A protein surface made largely of loops poses an awkward chemical problem. At this site on a fimbrial protein from Serratia, hydrophobic side chains lie among glutamines, charged groups and exposed backbone. A binder must cover the greasy parts without burying a polar group that has no partner.

The target sequence is: MEIKVRQAAIVLLLYGSGVMAFAQAATVKVSVTVMQPLPCTINDGRPIEVDFGDEVMTTRINGHFYRVPIGFSFTCNNPYKNAMRLQVQGGVANFGQGMLSTNRDGLAILILQRQTGQQLALNSWLNFTYPNPVKLDAALVKRAGSNLETGEFTASATLRIDYQ

The starting binder, an antibody Fv, is: VH: EVQLLESGGGLVQPGGSLRLSCAASGFNINDYALSWVRQAPGKGLEWVSAIIWLFGLTYYADSVKGRFTISRDNSKNTLYLQMNSLRAEDTAVYYCAKSGMFGPPFNFWGQGTLVTVSS VL: DIQMTQSPSSLSASVGDRVTITCRASQSVRYNLNWYQQKPGKAPKLLIYAAEDLSSGVPSRFSGSGSGTDFTLTISSLQPEDFATYYCQQNSIYPVTFGQGTKVEIK

Backbone model:
Amino acid sequence: MEIKVRQAAIVLLLYGSGVMAFAQAATVKVSVTVMQPLPCTINDGRPIEVDFGDEVMTTRINGHFYRVPIGFSFTCNNPYKNAMRLQVQGGVANFGQGMLSTNRDGLAILILQRQTGQQLALNSWLNFTYPNPVKLDAALVKRAGSNLETGEFTASATLRIDYQ
Amino acid sequence: EVQLLESGGGLVQPGGSLRLSCAASGFNINDYALSWVRQAPGKGLEWVSAIIWLFGLTYYADSVKGRFTISRDNSKNTLYLQMNSLRAEDTAVYYCAKSGMFGPPFNFWGQGTLVTVSS
Amino acid sequence: DIQMTQSPSSLSASVGDRVTITCRASQSVRYNLNWYQQKPGKAPKLLIYAAEDLSSGVPSRFSGSGSGTDFTLTISSLQPEDFATYYCQQNSIYPVTFGQGTKVEIK
């Protein structure tokens, strides 16, 4: 059993002349990882706004008709490394898998990676290499069998970028 | 490595039936949208049908609605196109194409299988 | 349905020329416009997606531009391997539709 005590600096017990048995005293190593904050700005510090427009027909919402870009800028000044990751954080819808909830029951937002056409699940990390952009799209998804009323809908989420 | 391999083409009489297969490897067909796209000899590309990730919804070109049925078999990782009531204008090379969850862009294509509808 | 109209139907150009092909949609497709290259006897190959984004492995001499209804594919310096037919394609709604194609021939 290896016992590491913080008083392994009590190897200073060798300071007492009667402790010759301490010639092989245990060594304690401490390792500290220092994390630097990202020297970057997302969308010039402004909220990212996504608008599906006023021509959304609730009967046509099925995941492919209402797809819009999630436009944002991302600029770094001398980052520690280029290996980064991003995440869309928010409330998960009560249907589907990893979709963003809205203020309308039966309506959710799917976040898509534009290059692959595949989902970025909410609260999941996507790796990327700065300065290569990650292009995201938002698409509307309706729960099967739901009848959505007309009118405005909203949703909110947080885009977070971090080192890998 | 993503691969798509079509089979089942051939010569068939008008009014006949034929089933095309597209064997997929390197990915799970349930995670993507798959389409059939055809090209008549000397002509352009025409999208025929798709089955998408979302609930397995299917879509058809008006020219084939009611005659063609797209389906997939997850255990065989294979896409099918059942073609019934075939007409001369259905003569084409039929491609299987893979895309993201909802459809195009088509980033992988098979080599195609020829269907000839002739007396 | 959204109709896609390409112009020209064909063109002849020399190696090194700048080539421009246009595509017009009958209604807005926003950025949902893709370009494909097809060589004789081969399956199509994706060049450009989302109006302007290069597919993996596509040379930088290819570029796409436009939004809404009017789109352009440009080859900045035509190479011998660019001899092919080019198709635009919208993916804004089903049924997805292709342009009729533009055949690029080398003089």

HC and LC mark the binder's heavy and light chains, each numbered sequentially rather than by an antibody scheme. Residues without a chain label belong to the target. All structures and binding effects here are computed predictions, not measurements. Each design is compared with the baseline, the best design so far.

## Design 1: LC Tyr31 and Tyr94

We mutate LC Tyr31 to Phe and LC Tyr94 to Pro. LC Tyr31, in CDR-L1, lies against Val68, Pro69, Arg114 and Asp137 and hydrogen-bonds to Asp137. LC Tyr94, in CDR-L3, grazes His64 and Phe65.

There is reason to expect that the pair makes binding much weaker. No reliable pose emerges. Phe lacks the hydroxyl, while Pro removes a ring and constrains the backbone, but we cannot separate their effects.

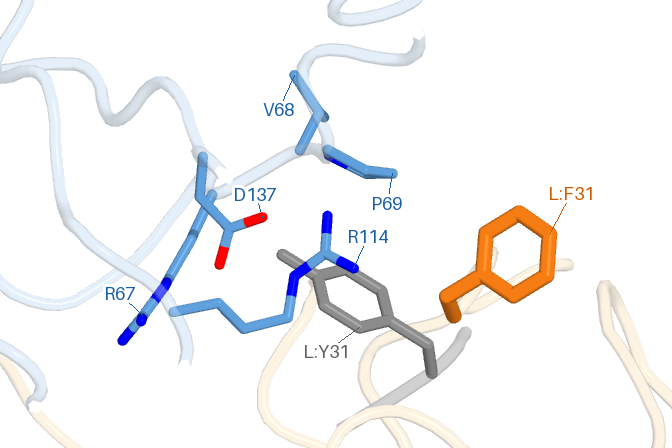
LC Tyr31 to Phe beside Arg67, Val68, Pro69, Arg114 and Asp137, with the old side chain gray, the new one orange and target residues blue. The close-ups each come from a single predicted structure, whose polar contacts are dashed; a bond that most other predictions lack is treated as absent in the text.

## Design 2: HC Tyr59 and LC Tyr31

Here we change HC Tyr59 to Asp and LC Tyr31 to Trp. The first brushes Asn62 from CDR-H2, and the second covers the patch around Pro69.

The predicted affinity trails far behind the baseline's, and the binder cannot be placed with confidence. Trp may be too bulky, or the new charge unwelcome.

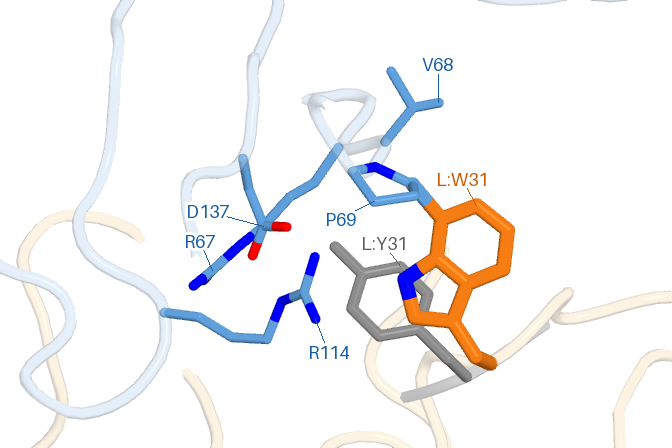
LC Tyr31 to Trp, with Arg67, Val68, Pro69, Arg114 and Asp137.

## Design 3: HC Tyr32 and Gly100

Next come HC Tyr32 to Gln and HC Gly100 to Asn. The tyrosine, in CDR-H1, rests on Gln118, while the glycine, in CDR-H3, skims Thr116, Gly117 and Gln118.

When both are introduced, the modelled complex is far weaker and its geometry uncertain. Losing a flat packing surface could hurt, as could adding a side chain so near the target loop.

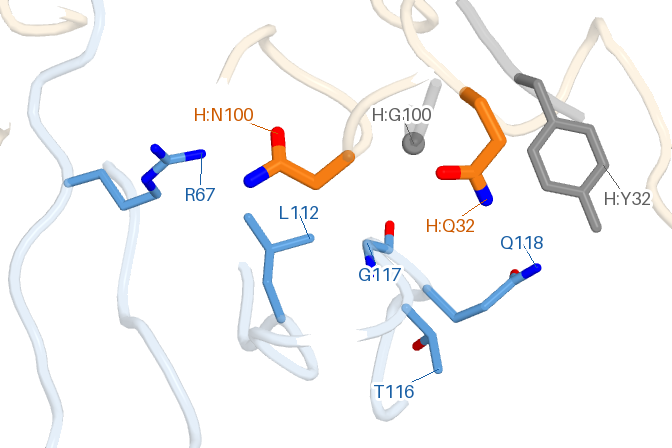
HC Gly100 to Asn and HC Tyr32 to Gln, near Thr116, Gly117 and Gln118.

## Design 4: HC Leu54

Consider HC Leu54 to Arg. This CDR-H2 leucine contacts Asn62 and Val141.

The consequence is that predicted binding roughly holds. Arg hydrogen-bonds to Gln119 and the backbone of Gln97, and HC Tyr32 gains a bond to Gln118. However, HC Asp31 and HC Met101 lose their backbone bonds to Gln118, and HC Trp53 leaves Met99. The gains and losses appear to cancel, so we keep Leu.

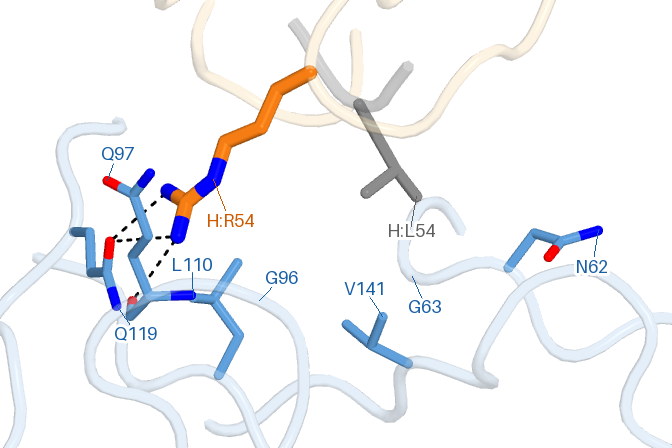
HC Leu54 to Arg among Asn62, Gln97, Gln119 and Val141.

## Design 5: HC Gly100

Now we change HC Gly100 to Ser alone, where CDR-H3 passes lightly over Thr116 to Gln118.

The variant's predicted grip loosens sharply, leaving no dependable pose. Since even a small side chain is costly, the position probably lacks room or needs a backbone conformation that favors glycine. That could also account for design 3.

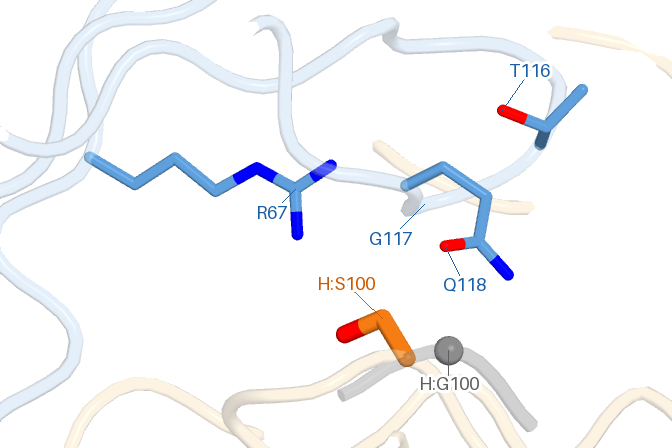
HC Gly100 to Ser, with Arg67, Thr116, Gly117 and Gln118.

## Design 6: HC Leu54 and LC Asp53

We pair HC Leu54 to Gly with LC Asp53 to Thr. The leucine touches Asn62 and Val141, and the aspartate, in CDR-L2, forms a salt bridge with Lys135.

With these mutations, predicted affinity falls steeply, and no arrangement of the complex is convincing. A packing group and a charge disappear together, so either could be responsible.

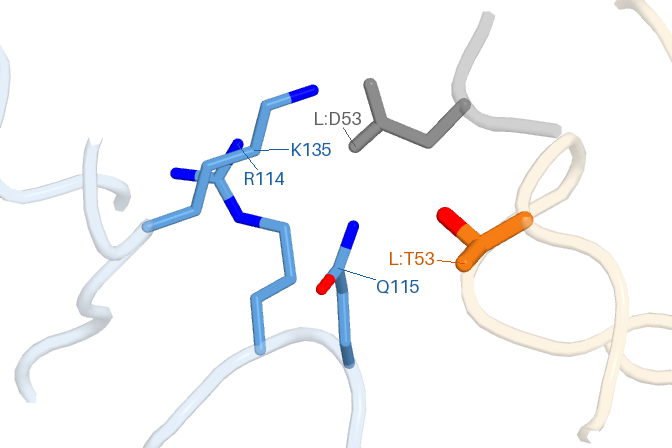
LC Asp53 to Thr beside Arg114, Gln115 and Lys135.

## Design 7: HC Asp31 and Leu54

The mutations are HC Asp31 to Gly and HC Leu54 to Met. The aspartate's backbone hydrogen-bonds to Gln118, and the leucine again starts on Asn62 and Val141.

We can expect binding to be about as strong as before. Gly only grazes Gln118, while Met keeps Val141 and reaches Met99. One flexible hydrophobic chain seems able to stand in for another. The baseline is unchanged.

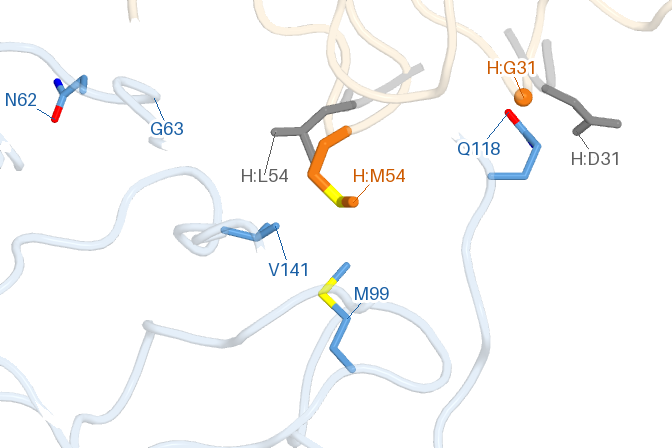
HC Leu54 to Met and HC Asp31 to Gly, with Asn62, Met99, Gln118 and Val141.

## Design 8: HC Tyr59 and Gly100

We combine HC Tyr59 to Ser with HC Gly100 to Asn. The old residues make only glancing contact, with Asn62 and with Thr116 to Gln118 respectively.

The computed affinity is far below the baseline's, with no trustworthy pose. Replacing the glycine may be explanation enough, so we learn little about HC Tyr59.

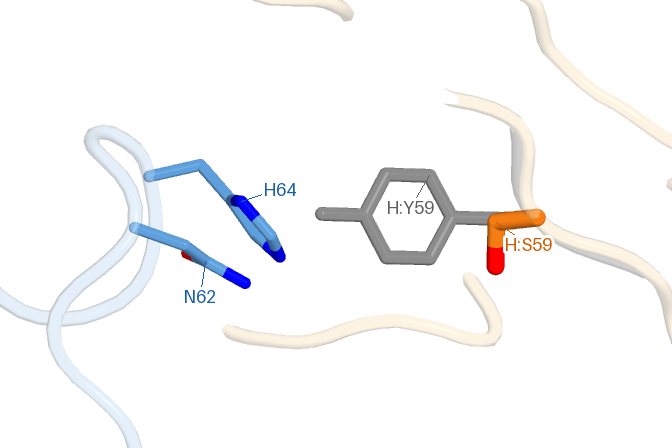
HC Tyr59 to Ser near Asn62 and His64, with the variant laid onto the earlier design's pose.

## Design 9: LC Asp53

Take LC Asp53 to Ser by itself. The aspartate lies against Lys135 and pairs with its charge.

When Ser is introduced, the predicted complex is much weaker and has no settled pose. A short, neutral hydroxyl cannot make a salt bridge, which suggests that this basic patch needs a carboxylate. Thr in design 6 has the same shortcoming.

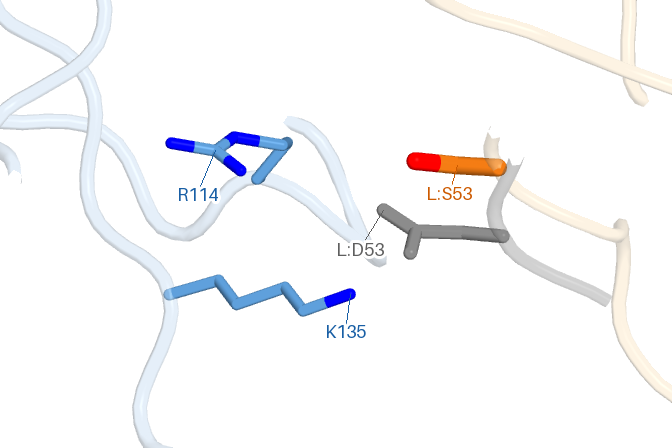
LC Asp53 to Ser, with Arg114 and Lys135.

## Design 10: HC Phe102

We mutate HC Phe102 to Ile. The CDR-H3 ring sits against Leu110.

The effect on predicted binding is a large improvement. Ile contacts Phe65 and Leu112. HC Ile52 and HC Leu54 now also reach Phe65, and LC Tyr31 reaches Arg67. A smaller, branched hydrophobe probably fits this space better and lets neighboring loops settle onto the target. This design becomes the baseline.

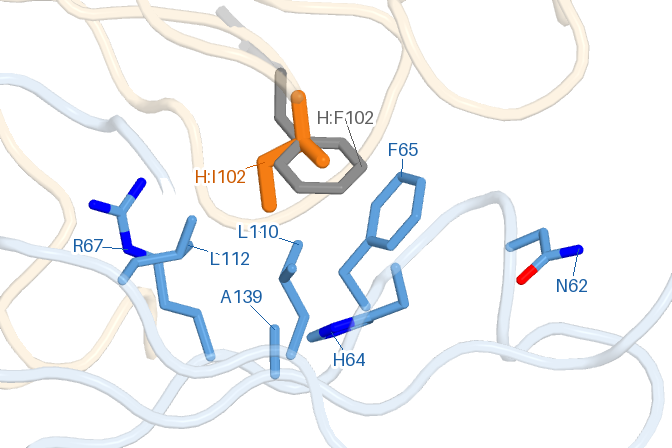
HC Phe102 to Ile among Phe65, Arg67, Leu110 and Leu112.

## Design 11: HC Pro104 and LC Asn32

On that baseline we change HC Pro104 to Arg and LC Asn32 to His. Both original residues brush Arg67, from CDR-H3 and CDR-L1 respectively.

The modelled grip loosens greatly, and the binder's position becomes uncertain. Charge repulsion from Arg67, crowding by His and lost proline rigidity are all plausible causes.

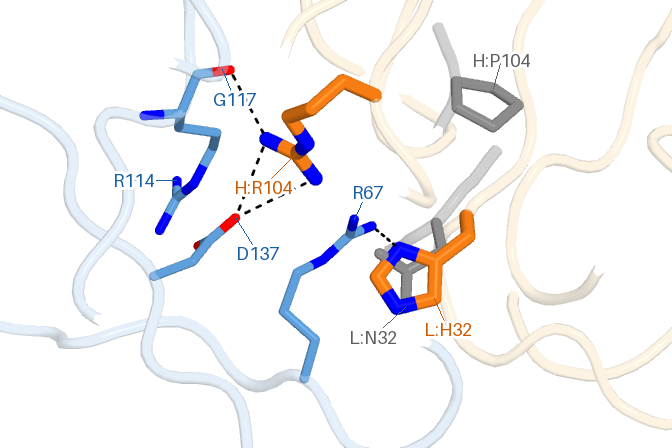
HC Pro104 to Arg and LC Asn32 to His, with Arg67, Arg114, Gly117 and Asp137.

## Design 12: HC Asn107

Here the mutation is HC Asn107 to Ser, at a CDR-H3 position with no persistent target contact.

With Ser, predicted affinity stays about where it was. It too makes no lasting contact, as we might expect of a small polar swap away from the interface. We retain Asn.

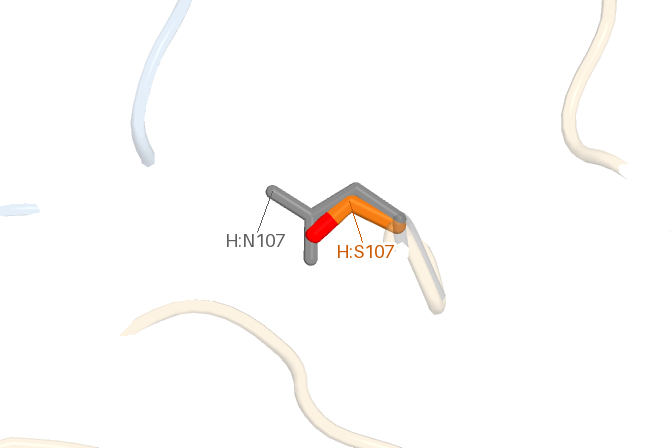
HC Asn107 to Ser, with no target residue close enough to draw.

## Design 13: HC Gly100

We try HC Gly100 to Lys, once more beside Thr116, Gly117 and Gln118.

There is reason to expect far weaker binding, and no credible pose is found. With Ser, Asn and Lys variants all faring poorly, the likely problem is having any side chain here.

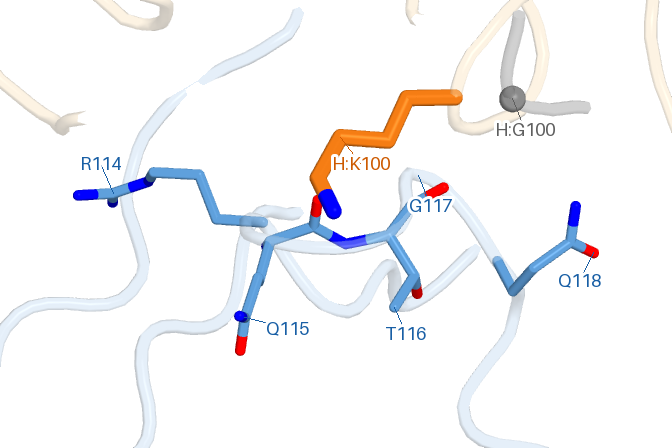
HC Gly100 to Lys beside Arg114 through Gln118, with the variant laid onto the earlier design's pose.

## Design 14: LC Tyr49 and Tyr94

We change LC Tyr49 to Gly and LC Tyr94 to Leu. The framework residue LC Tyr49 rests on Arg114 and Gln115. In this baseline, LC Tyr94 lies on Phe65 and makes a backbone-to-backbone hydrogen bond with Gly63.

The predicted affinity falls well short of the baseline's, by a large margin. Gly makes no steady contact, and Leu merely packs against Gly63. HC Tyr32 gains a bond to Gln118, but HC Phe55 leaves Phe95, LC Tyr31 leaves Arg67, and LC Ser92 loses its backbone bond to His64. Removing both rings seems to unsettle the wider interface, though their shares are unknown.

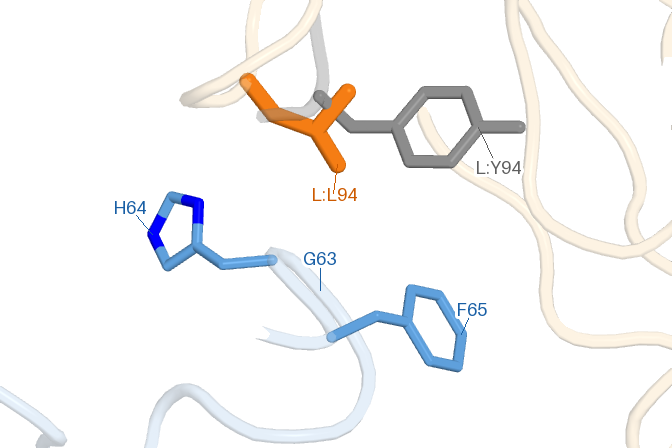
LC Tyr94 to Leu, with Gly63, His64 and Phe65.

## Design 15: HC Asp31 and Phe55

Now take HC Asp31 to Asn and HC Phe55 to Trp. In this baseline the aspartate only grazes Gln118, while the CDR-H2 phenylalanine contacts Phe95, Arg143 and Ala144.

When both are introduced, the modelled complex is about as tight as before. Asn bonds to Gln118 through its backbone and Trp adds Lys142, but LC Tyr94 loses Phe65. The larger ring seems to fit without a net benefit, and neither mutation is kept.

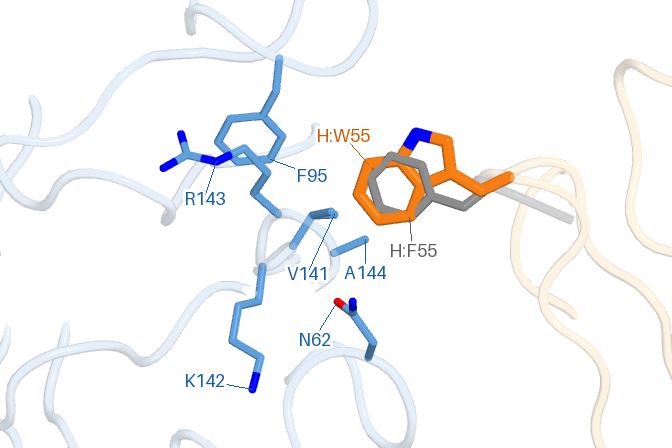
HC Phe55 to Trp among Phe95, Val141, Lys142, Arg143 and Ala144.

## Design 16: HC Met101 and LC Tyr31

We combine HC Met101 to Ala with LC Tyr31 to Phe. The CDR-H3 methionine lies along Gln118 and Gln119, and its backbone bonds to that of Gly117. The tyrosine contacts Arg67, Val68, Pro69, Arg114 and Asp137, hydrogen-bonding to the last.

For this pair, predicted binding improves. Ala keeps the Gly117 bond but gives up the glutamine packing, and Phe keeps the tyrosine's packing without its hydrogen bond. HC Trp53 gains Gln119 and HC Phe55 gains Gly96. Trimming Met may make room for HC Trp53, but neither mutation can be credited alone. The hydroxyl is evidently dispensable here, which points suspicion in design 1 toward the proline, although the baseline differed. Both mutations are kept.

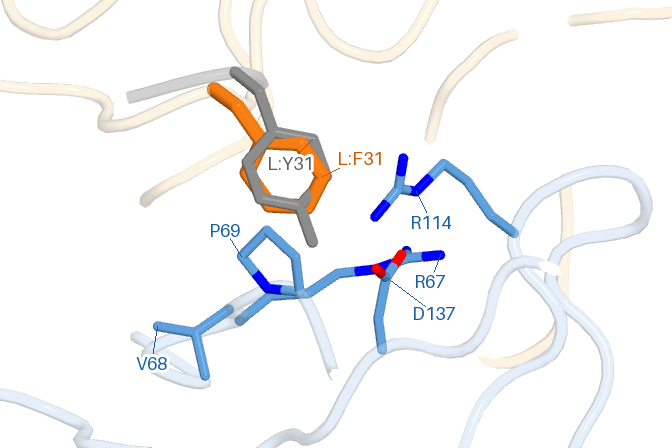
LC Tyr31 to Phe, with Arg67, Val68, Pro69, Arg114 and Asp137.

## What the target asks of a binder

Design 16 is the best overall, carrying HC Phe102 to Ile, HC Met101 to Ala and LC Tyr31 to Phe. It is predicted to bind far better than the start, with a confidently modelled interface.

Its sequence is: VH: EVQLLESGGGLVQPGGSLRLSCAASGFNINDYALSWVRQAPGKGLEWVSAIIWLFGLTYYADSVKGRFTISRDNSKNTLYLQMNSLRAEDTAVYYCAKSGAIGPPFNFWGQGTLVTVSS VL: DIQMTQSPSSLSASVGDRVTITCRASQSVRFNLNWYQQKPGKAPKLLIYAAEDLSSGVPSRFSGSGSGTDFTLTISSLQPEDFATYYCQQNSIYPVTFGQGTKVEIK

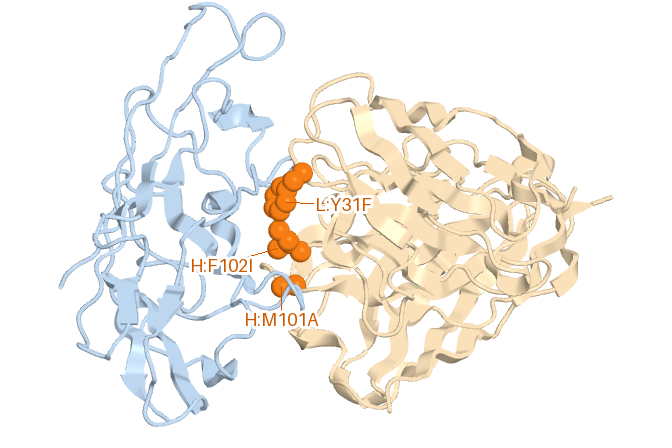
The whole final complex, with the target pale blue, the binder pale orange and side chains that differ from the start as orange spheres.

The predictions favor a compact, branched hydrophobe at HC 102 against Phe65 and Leu112, with HC Ile52 and HC Leu54 also covering Phe65. Beside the Gly117 loop, they favor glycine at HC 100 and a backbone hydrogen bond from HC 101, where Ala suffices.

On the light chain, they favor an acid at LC 53 facing Arg114 and Lys135, and a Phe or Tyr ring at LC 31 over Val68 and Pro69. LC Tyr49 and LC Tyr94 are best retained, though they were only changed alongside other residues. HC 31, 54, 55 and 107 accept some substitutions without predicted gain.

The clearest things to avoid are a side chain at HC 100 and a neutral residue at LC 53. Designs combining mutations also warn, less firmly, against Trp at LC 31, Pro at LC 94 and added bulk or positive charge beside Arg67.